# Side-chain swaps in a minibinder against an Actinomycetospora cyclase

The target is a cyclase, or possibly one domain of it, from an unclassified Actinomycetospora.

Target sequence: MARLLIEHRVADYERWLQAFDSDLNADGTDGDEFRRKLGVRRYHVMRGADDPNLVLIDMEYDSPQQAEAHLDTMRGIWGQVEGKVIFGPQGRVVETTREREL

Starting binder sequence: QRERERESEREREELERIKKALMTPAGFKRELKKAKRRQKRMIRRLRRAVAEDPGNEKVRKKLKRVEGMSPEEFLLAAHGLLG

Folding the sequences together gives this model.
């Protein structure tokens, strides 16, 4: 299991989140349906506590190959939308090496 | 079962085609033009639905949400690529 960590700023967090969550009726699909097809098993969307327009996203994939493929895609897309939709996008594929509940 | 497997494979292939198109300026522009038309049609449908049932909070909230998206946001959101 692999994780893709994404970070970027947005102009308005609530508007960005509403778009992220959208169920768009064209062809009957929503964003989560496409995330499933991309191999995402679960995800967390987070905002900066002292910077409410800083977004962090933690996406879990079945394989590191799926996570890396998604990151490559996003880097290509980020070139089309930086400065318009999102600002300063970064991403990296990581793996969990330790997990505990205290 | 065999038909479900073929449909699933075609969906994966279409997703890959869209991803590749969005990674180039020409492909992105083409998909954006399509998304603008889809967004306009969706707004018209939602406005009509609100007029027919003004008390429907779900439809009113969806209309406000879709009207508030830029075409780029709409395009990426529709394919789960906004994040």
């Amino acid at each position: 299991m692999a994780r893709l960590l994404i970070e970027h700023r947005v102009a308005d967090y609530e508007r960005w989140l509403q778009a992220f969550d959208s169920d768009l009726n064209a062809d009957g699909t929503d964003g989560d349906e496409f995330r499933r097809k991309l191999g995402v098993r679960r995800y967390h969307v987070m905002r900066g506590a002292d910077d409410p327009n800083l977004v962090l996203i933690d996406m879990e994939y079945d394989s590191p190959q799926q996570a890396e493929a998604h990151l490559d895609t996003m880097r290509g897309i980020w070139g089309q939308v930086e400065g318009k939709v999102i600002f300063g996008p970064q991403g990296r594929v990581v793996e969990t090496t330790r997990e505990r509940e205290l | 079962q065999r038909e479900r497997e073929r449909e699933s494979e075609r969906e994966r292939e279409e997703l890959e085609r869209i991803k590749k198109a969005l990674m180039t300026p020409a492909g992105f522009k083409r998909e954006l033009k399509k998304a603008k038309r889809r967004q306009k049609r969706m707004i018209r449908r939602l406005r009509r639905a609100v007029a027919e049932d003004p008390g429907n909070e779900k439809v009113r909230k969806k209309l406000k949400r879709v009207e508030g998206m830029s075409p780029e946001e709409f395009l990426l959101a529709a394919h789960g690529l906004l994040g």

All structures and outcomes here are computed predictions, and no binding has been measured.

## 1. H79M+L81P

As a result of H79M+L81P, predicted affinity decreases sharply. Beforehand, the binder's His79 in helix 4 grazes target Phe34 and Leu38, and its loop residue Leu81 rests against target Ile77. The mutant cannot be placed reliably on the target. Proline may distort the loop, but the swaps are not separated.

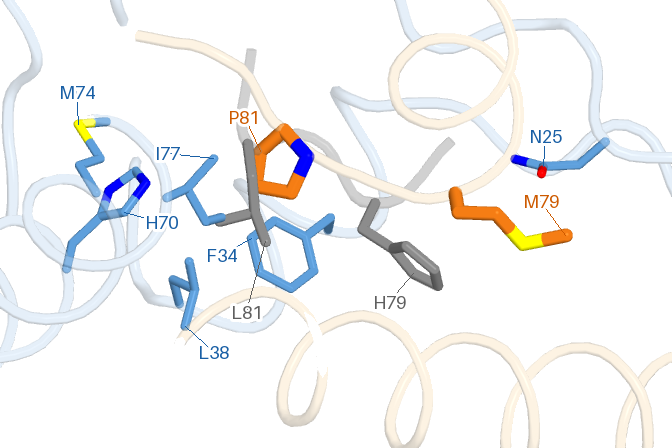
H79M+L81P near target Phe34, Leu38 and Ile77, with old side chains gray, new ones orange and target residues blue. Throughout, dashed lines are the polar contacts of just the one model drawn; the description keeps to bonds found in a majority of the models.

## 2. P25L

The predicted affinity class for P25L is essentially unaltered. In binder helix 2, proline and leucine both only skim target Gln80, so the larger side chain appears to find nothing to bury.

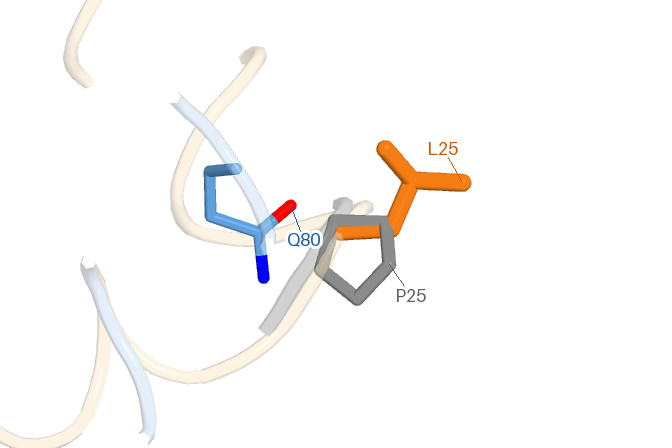
P25L beside target Gln80.

## 3. G80L+G83Y

With G80L+G83Y, modelled affinity is diminished versus the best design so far. Both glycines, in the binder's terminal loop, make only light contact. Leu80 reaches target Ile77, while Tyr83 lies among target Trp16, Phe20, Met59 and Met74 and hydrogen-bonds to His8 and Trp78. However, binder Leu15 and Lys19 lose target Leu38, suggesting that the added bulk displaces helix 1.

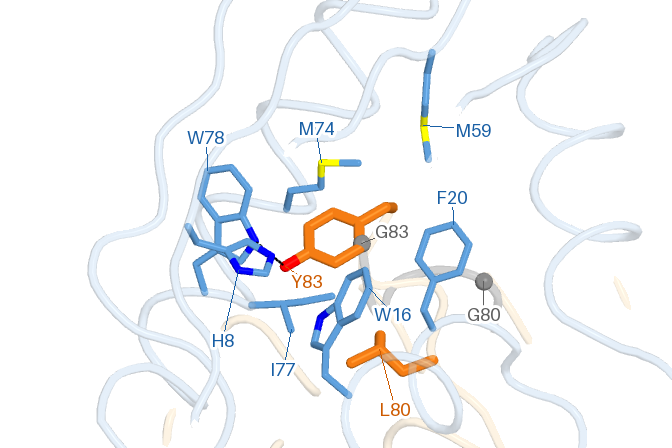
G80L+G83Y with target His8, Trp16, Phe20, Ile77 and Trp78.

## 4. G68A+A78L

G68A+A78L leaves the binder's predicted hold on the target tighter, and both swaps are carried forward. In binder helix 3, Ala68 only brushes target Arg15, to which glycine made a backbone hydrogen bond. In helix 4, Leu78 keeps alanine's contact with target Leu24. Greater helix stability or fuller nonpolar cover could be responsible, but neither swap can be credited alone.

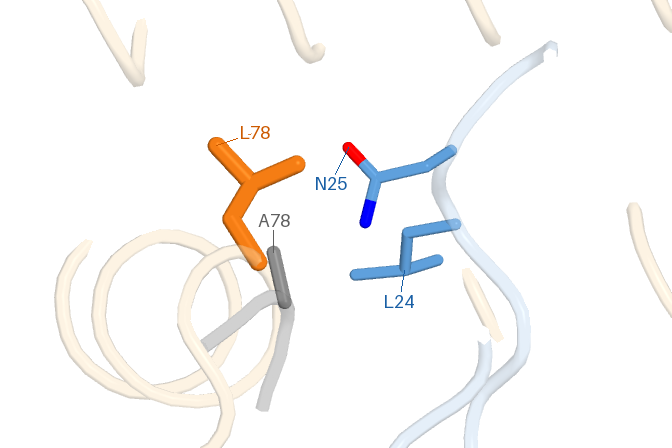
A78L beside target Leu24 and Asn25.

## 5. L78W

Under L78W, binding is predicted to be worse. Tryptophan extends the binder's contact from target Leu24 to Asn25 and Ala26, but binder Leu81 loses target Ile77. The large ring may fit against this target loop only at the expense of packing elsewhere.

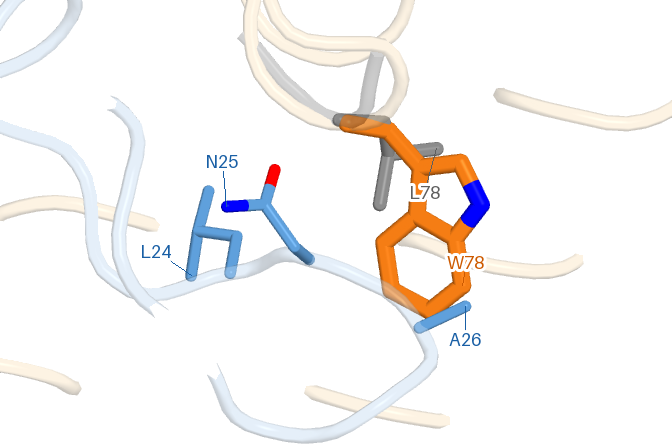
L78W with target Leu24, Asn25 and Ala26.

## 6. F28H

As a result of F28H, computed affinity falls steeply. Phe28 in binder helix 2 covers target Gln80 and Val81, whereas histidine keeps only Gln80. Binder Leu76 also loses target Ile77. The smaller, more polar ring is probably a poor partner for this largely nonpolar patch.

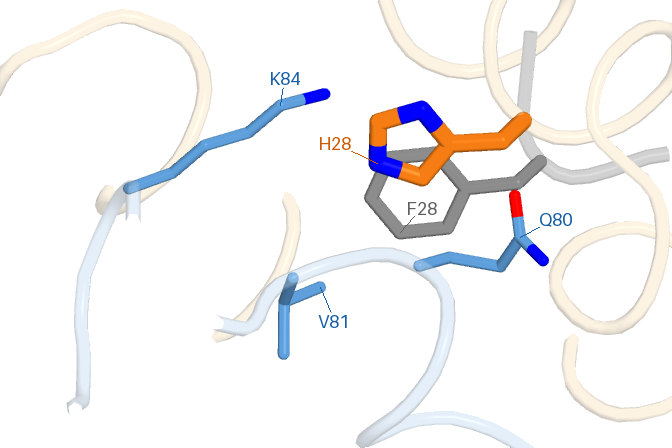
F28H with target Gln80, Val81 and Lys84.

## 7. R38K

For R38K, the predicted affinity class stays about the same. Arg38 in binder helix 2 hydrogen-bonds to target Asn25, which lysine merely approaches. That bond appears to contribute little.

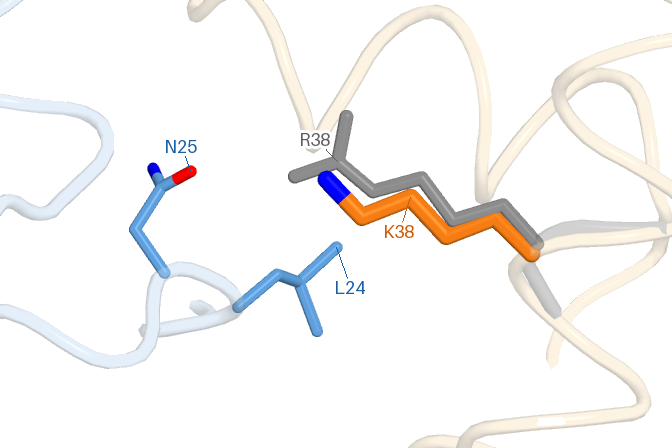
R38K near target Leu24 and Asn25.

## 8. L15F

With L15F, modelled affinity improves over the best design so far, and the swap is kept. Leu15 in binder helix 1 contacts target Leu38, while phenylalanine spans Phe34, Lys37 and Leu38. The broader ring plausibly covers more of this target helix, including the aliphatic stem of the lysine.

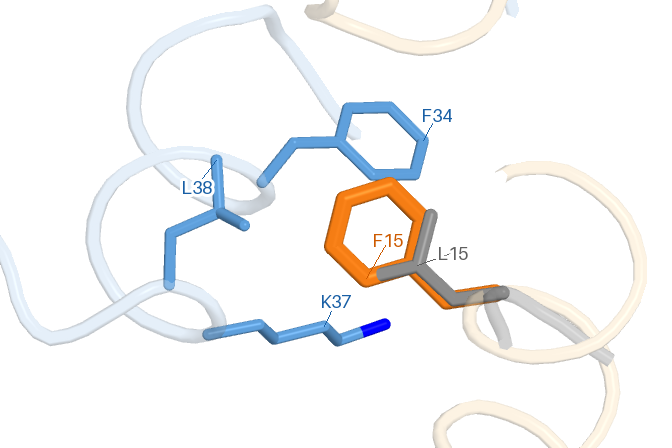
L15F against target Phe34, Lys37 and Leu38.

## 9. G83I

G83I leaves the predicted hold much as it was. Where the binder's terminal glycine made glancing contacts, isoleucine nestles against target Ile6, Ile57, Met59, His70 and Met74, with a backbone hydrogen bond to His8. The contacts do not explain why this added packing brings no gain.

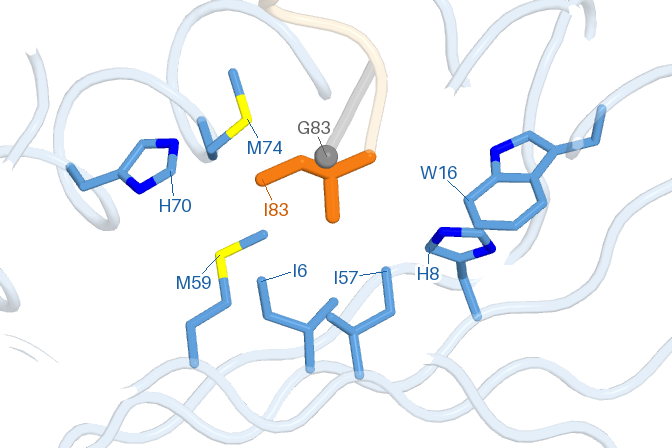
G83I among target Ile6, His8, Ile57, Met59, His70 and Met74.

## 10. H79L

Under H79L, modelled binding is worse. Leucine in binder helix 4 presses on target Phe34, which histidine only grazes, and binder Leu81 gains target Met74. These seemingly favorable contacts leave the decline unexplained.

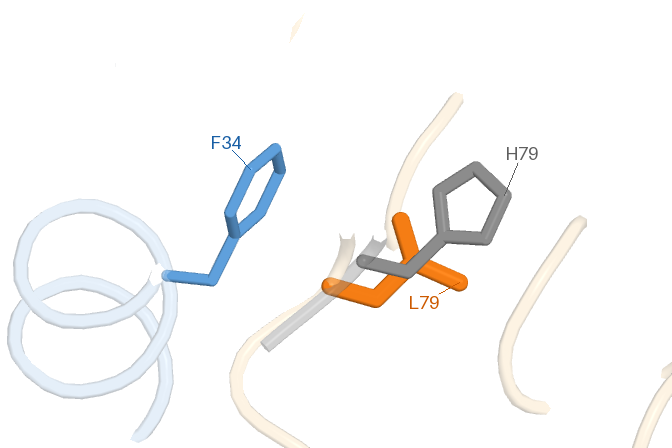
H79L beside target Phe34.

## 11. G83A

As a result of G83A, predicted affinity increases, and this mutant becomes the best design so far. Alanine turns the binder terminus's faint contact with target Phe20 into steady packing. Elsewhere, binder Pro25 settles against target Gln80, and Ala68 gains a backbone hydrogen bond to target Arg15. A methyl group may steady the terminus without the adjustments that larger side chains demand.

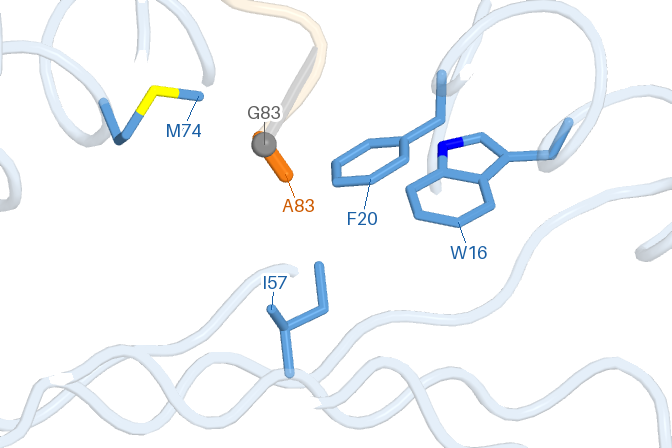
G83A with target Trp16, Phe20, Ile57 and Met74.

## 12. S70N+L81E

The predicted affinity class for S70N+L81E is severely compromised. In the binder loop before helix 4, Ser70 skims target Arg15 and Val85, whereas asparagine hydrogen-bonds to the backbone of target Lys84. Glu81 keeps leucine's contact with target Ile77 but brings a charge to a nonpolar surface. That is a likely cost, although the swap is not isolated.

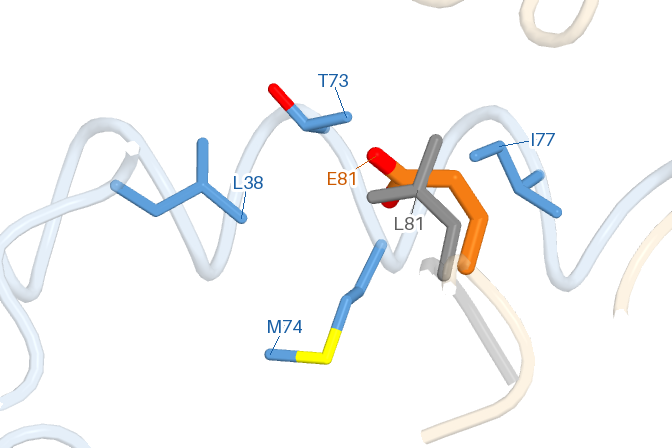
L81E with target Leu38, Thr73, Met74 and Ile77.

## 13. M23Q

With M23Q, computed affinity is roughly retained from the best design so far. In binder helix 1, glutamine lies against target Thr73 and Gly76 just as methionine does. A polar side chain of similar length seems adequate here.

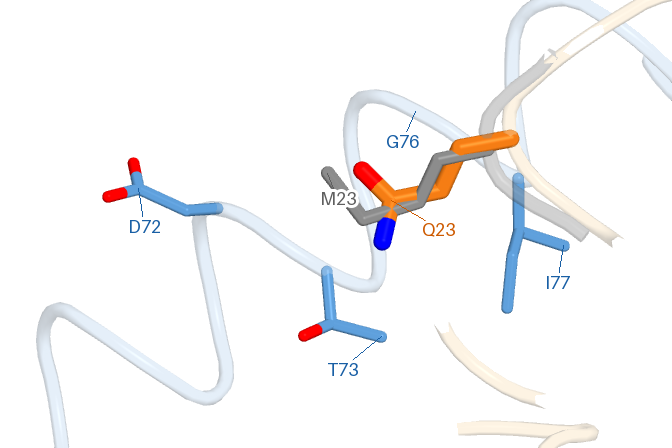
M23Q beside target Thr73 and Gly76.

## 14. F74E

F74E leaves the binder's predicted hold looser. Glutamate in binder helix 4 still meets target Leu24, but a carboxylate presumably shields it less well than a phenyl ring. The hydrogen bonds from binder Arg38 to target Asn25 and from binder Ala68 to target Arg15 also disappear.

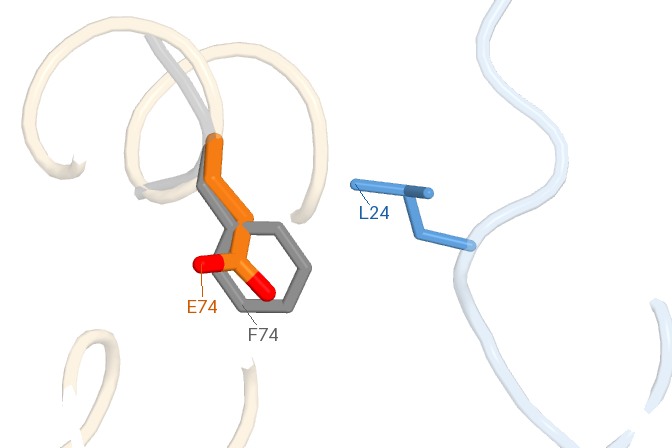
F74E beside target Leu24.

## 15. E11M+L22Q

Under E11M+L22Q, binding is predicted to be much worse. In binder helix 1, Met11 removes a like-charge approach to target Asp27 and reaches target Leu38. Gln22 gives up leucine's contact with target Ile77 and only brushes Gln80, while binder Lys19 loses target Leu38 and Thr73. Loss of a nonpolar anchor at position 22 may unseat the helix, though Met11 could contribute.

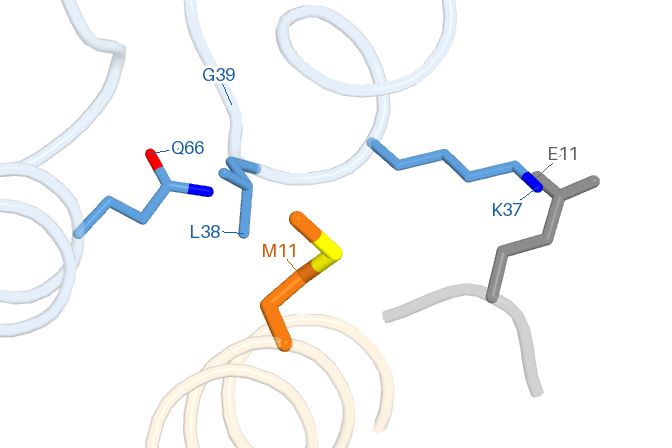
E11M near target Lys37 and Leu38, with the old binder laid onto the new pose.

## 16. F15L+M69E

As a result of F15L+M69E, modelled affinity drops substantially. Binder Leu15 keeps target Phe34 but loses Lys37 and Leu38. In the loop after helix 3, Met69 rests on target Ala19 and Leu24, which glutamate hardly reaches. Both swaps reduce nonpolar cover, and the first reverses an earlier predicted gain, so both probably contribute.

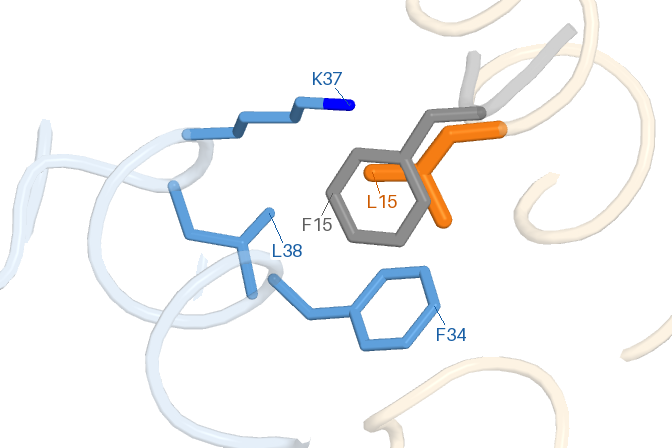
F15L with target Phe34, Lys37 and Leu38.

## 17. L22K+M23Q

For L22K+M23Q, the predicted affinity class is heavily compromised. Binder Lys22 only grazes target Ile77, against which leucine sat firmly. Gln23 keeps target Gly76, loses Thr73 and gains a backbone hydrogen bond to Gln80, while binder Phe15 loses target Lys37 and Leu38. Since M23Q alone changes little, the charge replacing Leu22 is the likelier cause.

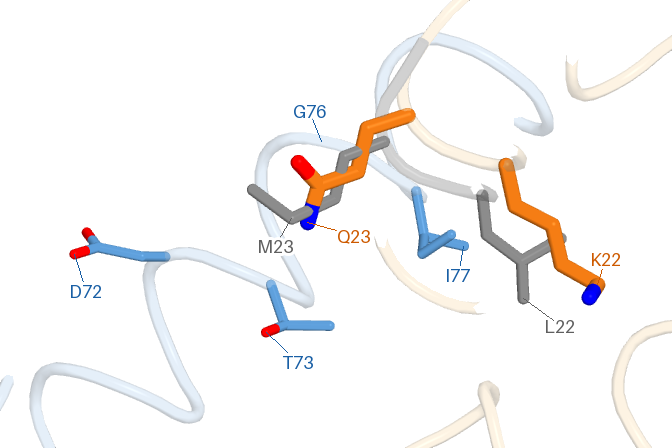
L22K+M23Q with target Thr73, Gly76 and Ile77.

## 18. E73F+F74S

With E73F+F74S, computed affinity is diminished versus the best design so far. In binder helix 4, Phe73 trades glutamate's salt bridge with target Arg15 for contact with Trp16 and Ala19, keeping Val85. Ser74 loses target Leu24 and finds no stable partner. The result fits a preference for Phe74, but the lost salt bridge may also matter.

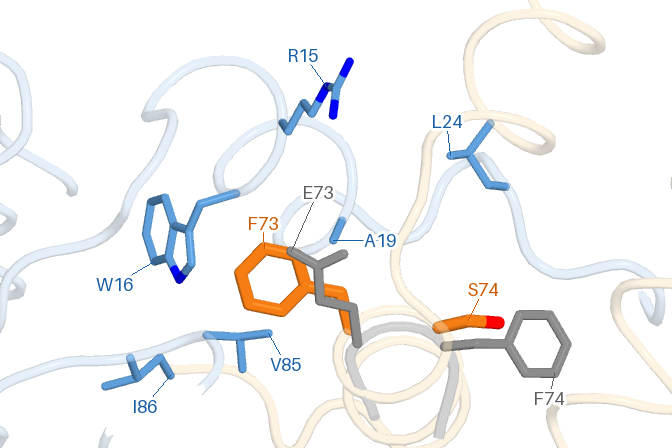
E73F+F74S with target Arg15, Trp16, Ala19, Leu24 and Val85.

## 19. P25E+L78S

P25E+L78S leaves the predicted hold about as it was. Binder Glu25 meets target Gln80 more lightly than proline does. Ser78 preserves both the contact with target Leu24 and a backbone hydrogen bond to Asn25, and binder Lys62 gains a salt bridge with target Asp23. Unless the swaps offset each other, position 78 does not require leucine.

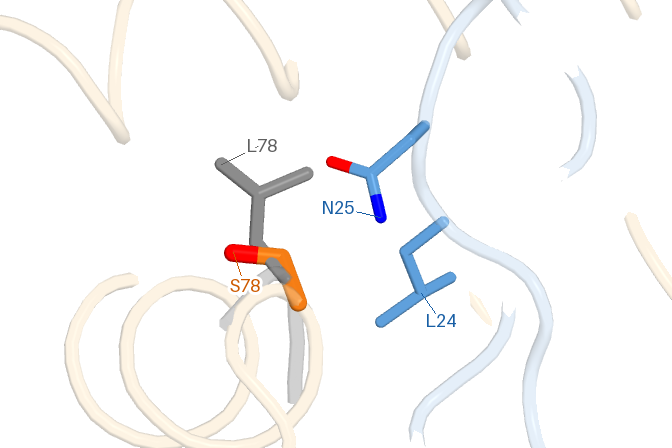
L78S beside target Leu24 and Asn25.

## The best design and what the target favors

The best design overall is mutant 11, which carries L15F+G68A+A78L+G83A and is predicted to bind far better than the starting design.

Final binder sequence: QRERERESEREREEFERIKKALMTPAGFKRELKKAKRRQKRMIRRLRRAVAEDPGNEKVRKKLKRVEAMSPEEFLLALHGLLA

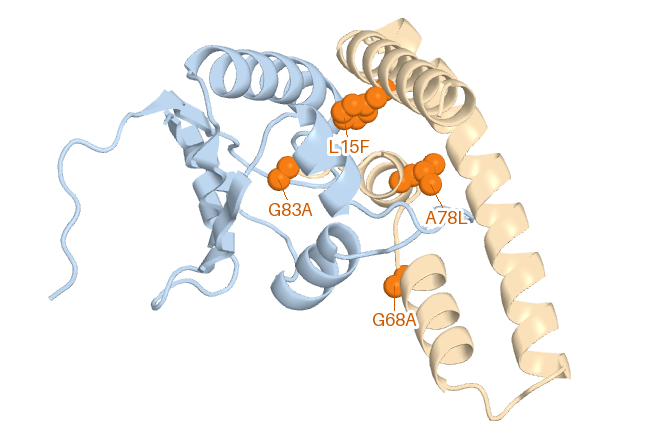
The final complex, with the target pale blue, the binder pale orange and side chains that differ from the start as orange spheres.

The predictions favor nonpolar cover of three target surfaces. Target Phe34, Lys37 and Leu38 suit an aromatic ring at binder position 15. Target Ile77, Gln80 and Val81 suit binder Phe28 and, judging from paired swaps, Leu22 and Leu81. Target Ala19 and Leu24 suit binder Phe74 and probably Met69. At the binder's terminus, a small alanine against target Phe20 does better than glycine or isoleucine.

Binder positions 23, 25 and 38 tolerate the swaps tried, and position 78 accepts leucine or serine in the pairs tested. The predictions disfavor polar or charged replacements for the nonpolar anchors, tryptophan at 78, leucine in place of His79, and the bulky pair of Leu80 and Tyr83. Added contacts alone do not reliably bring a higher predicted affinity.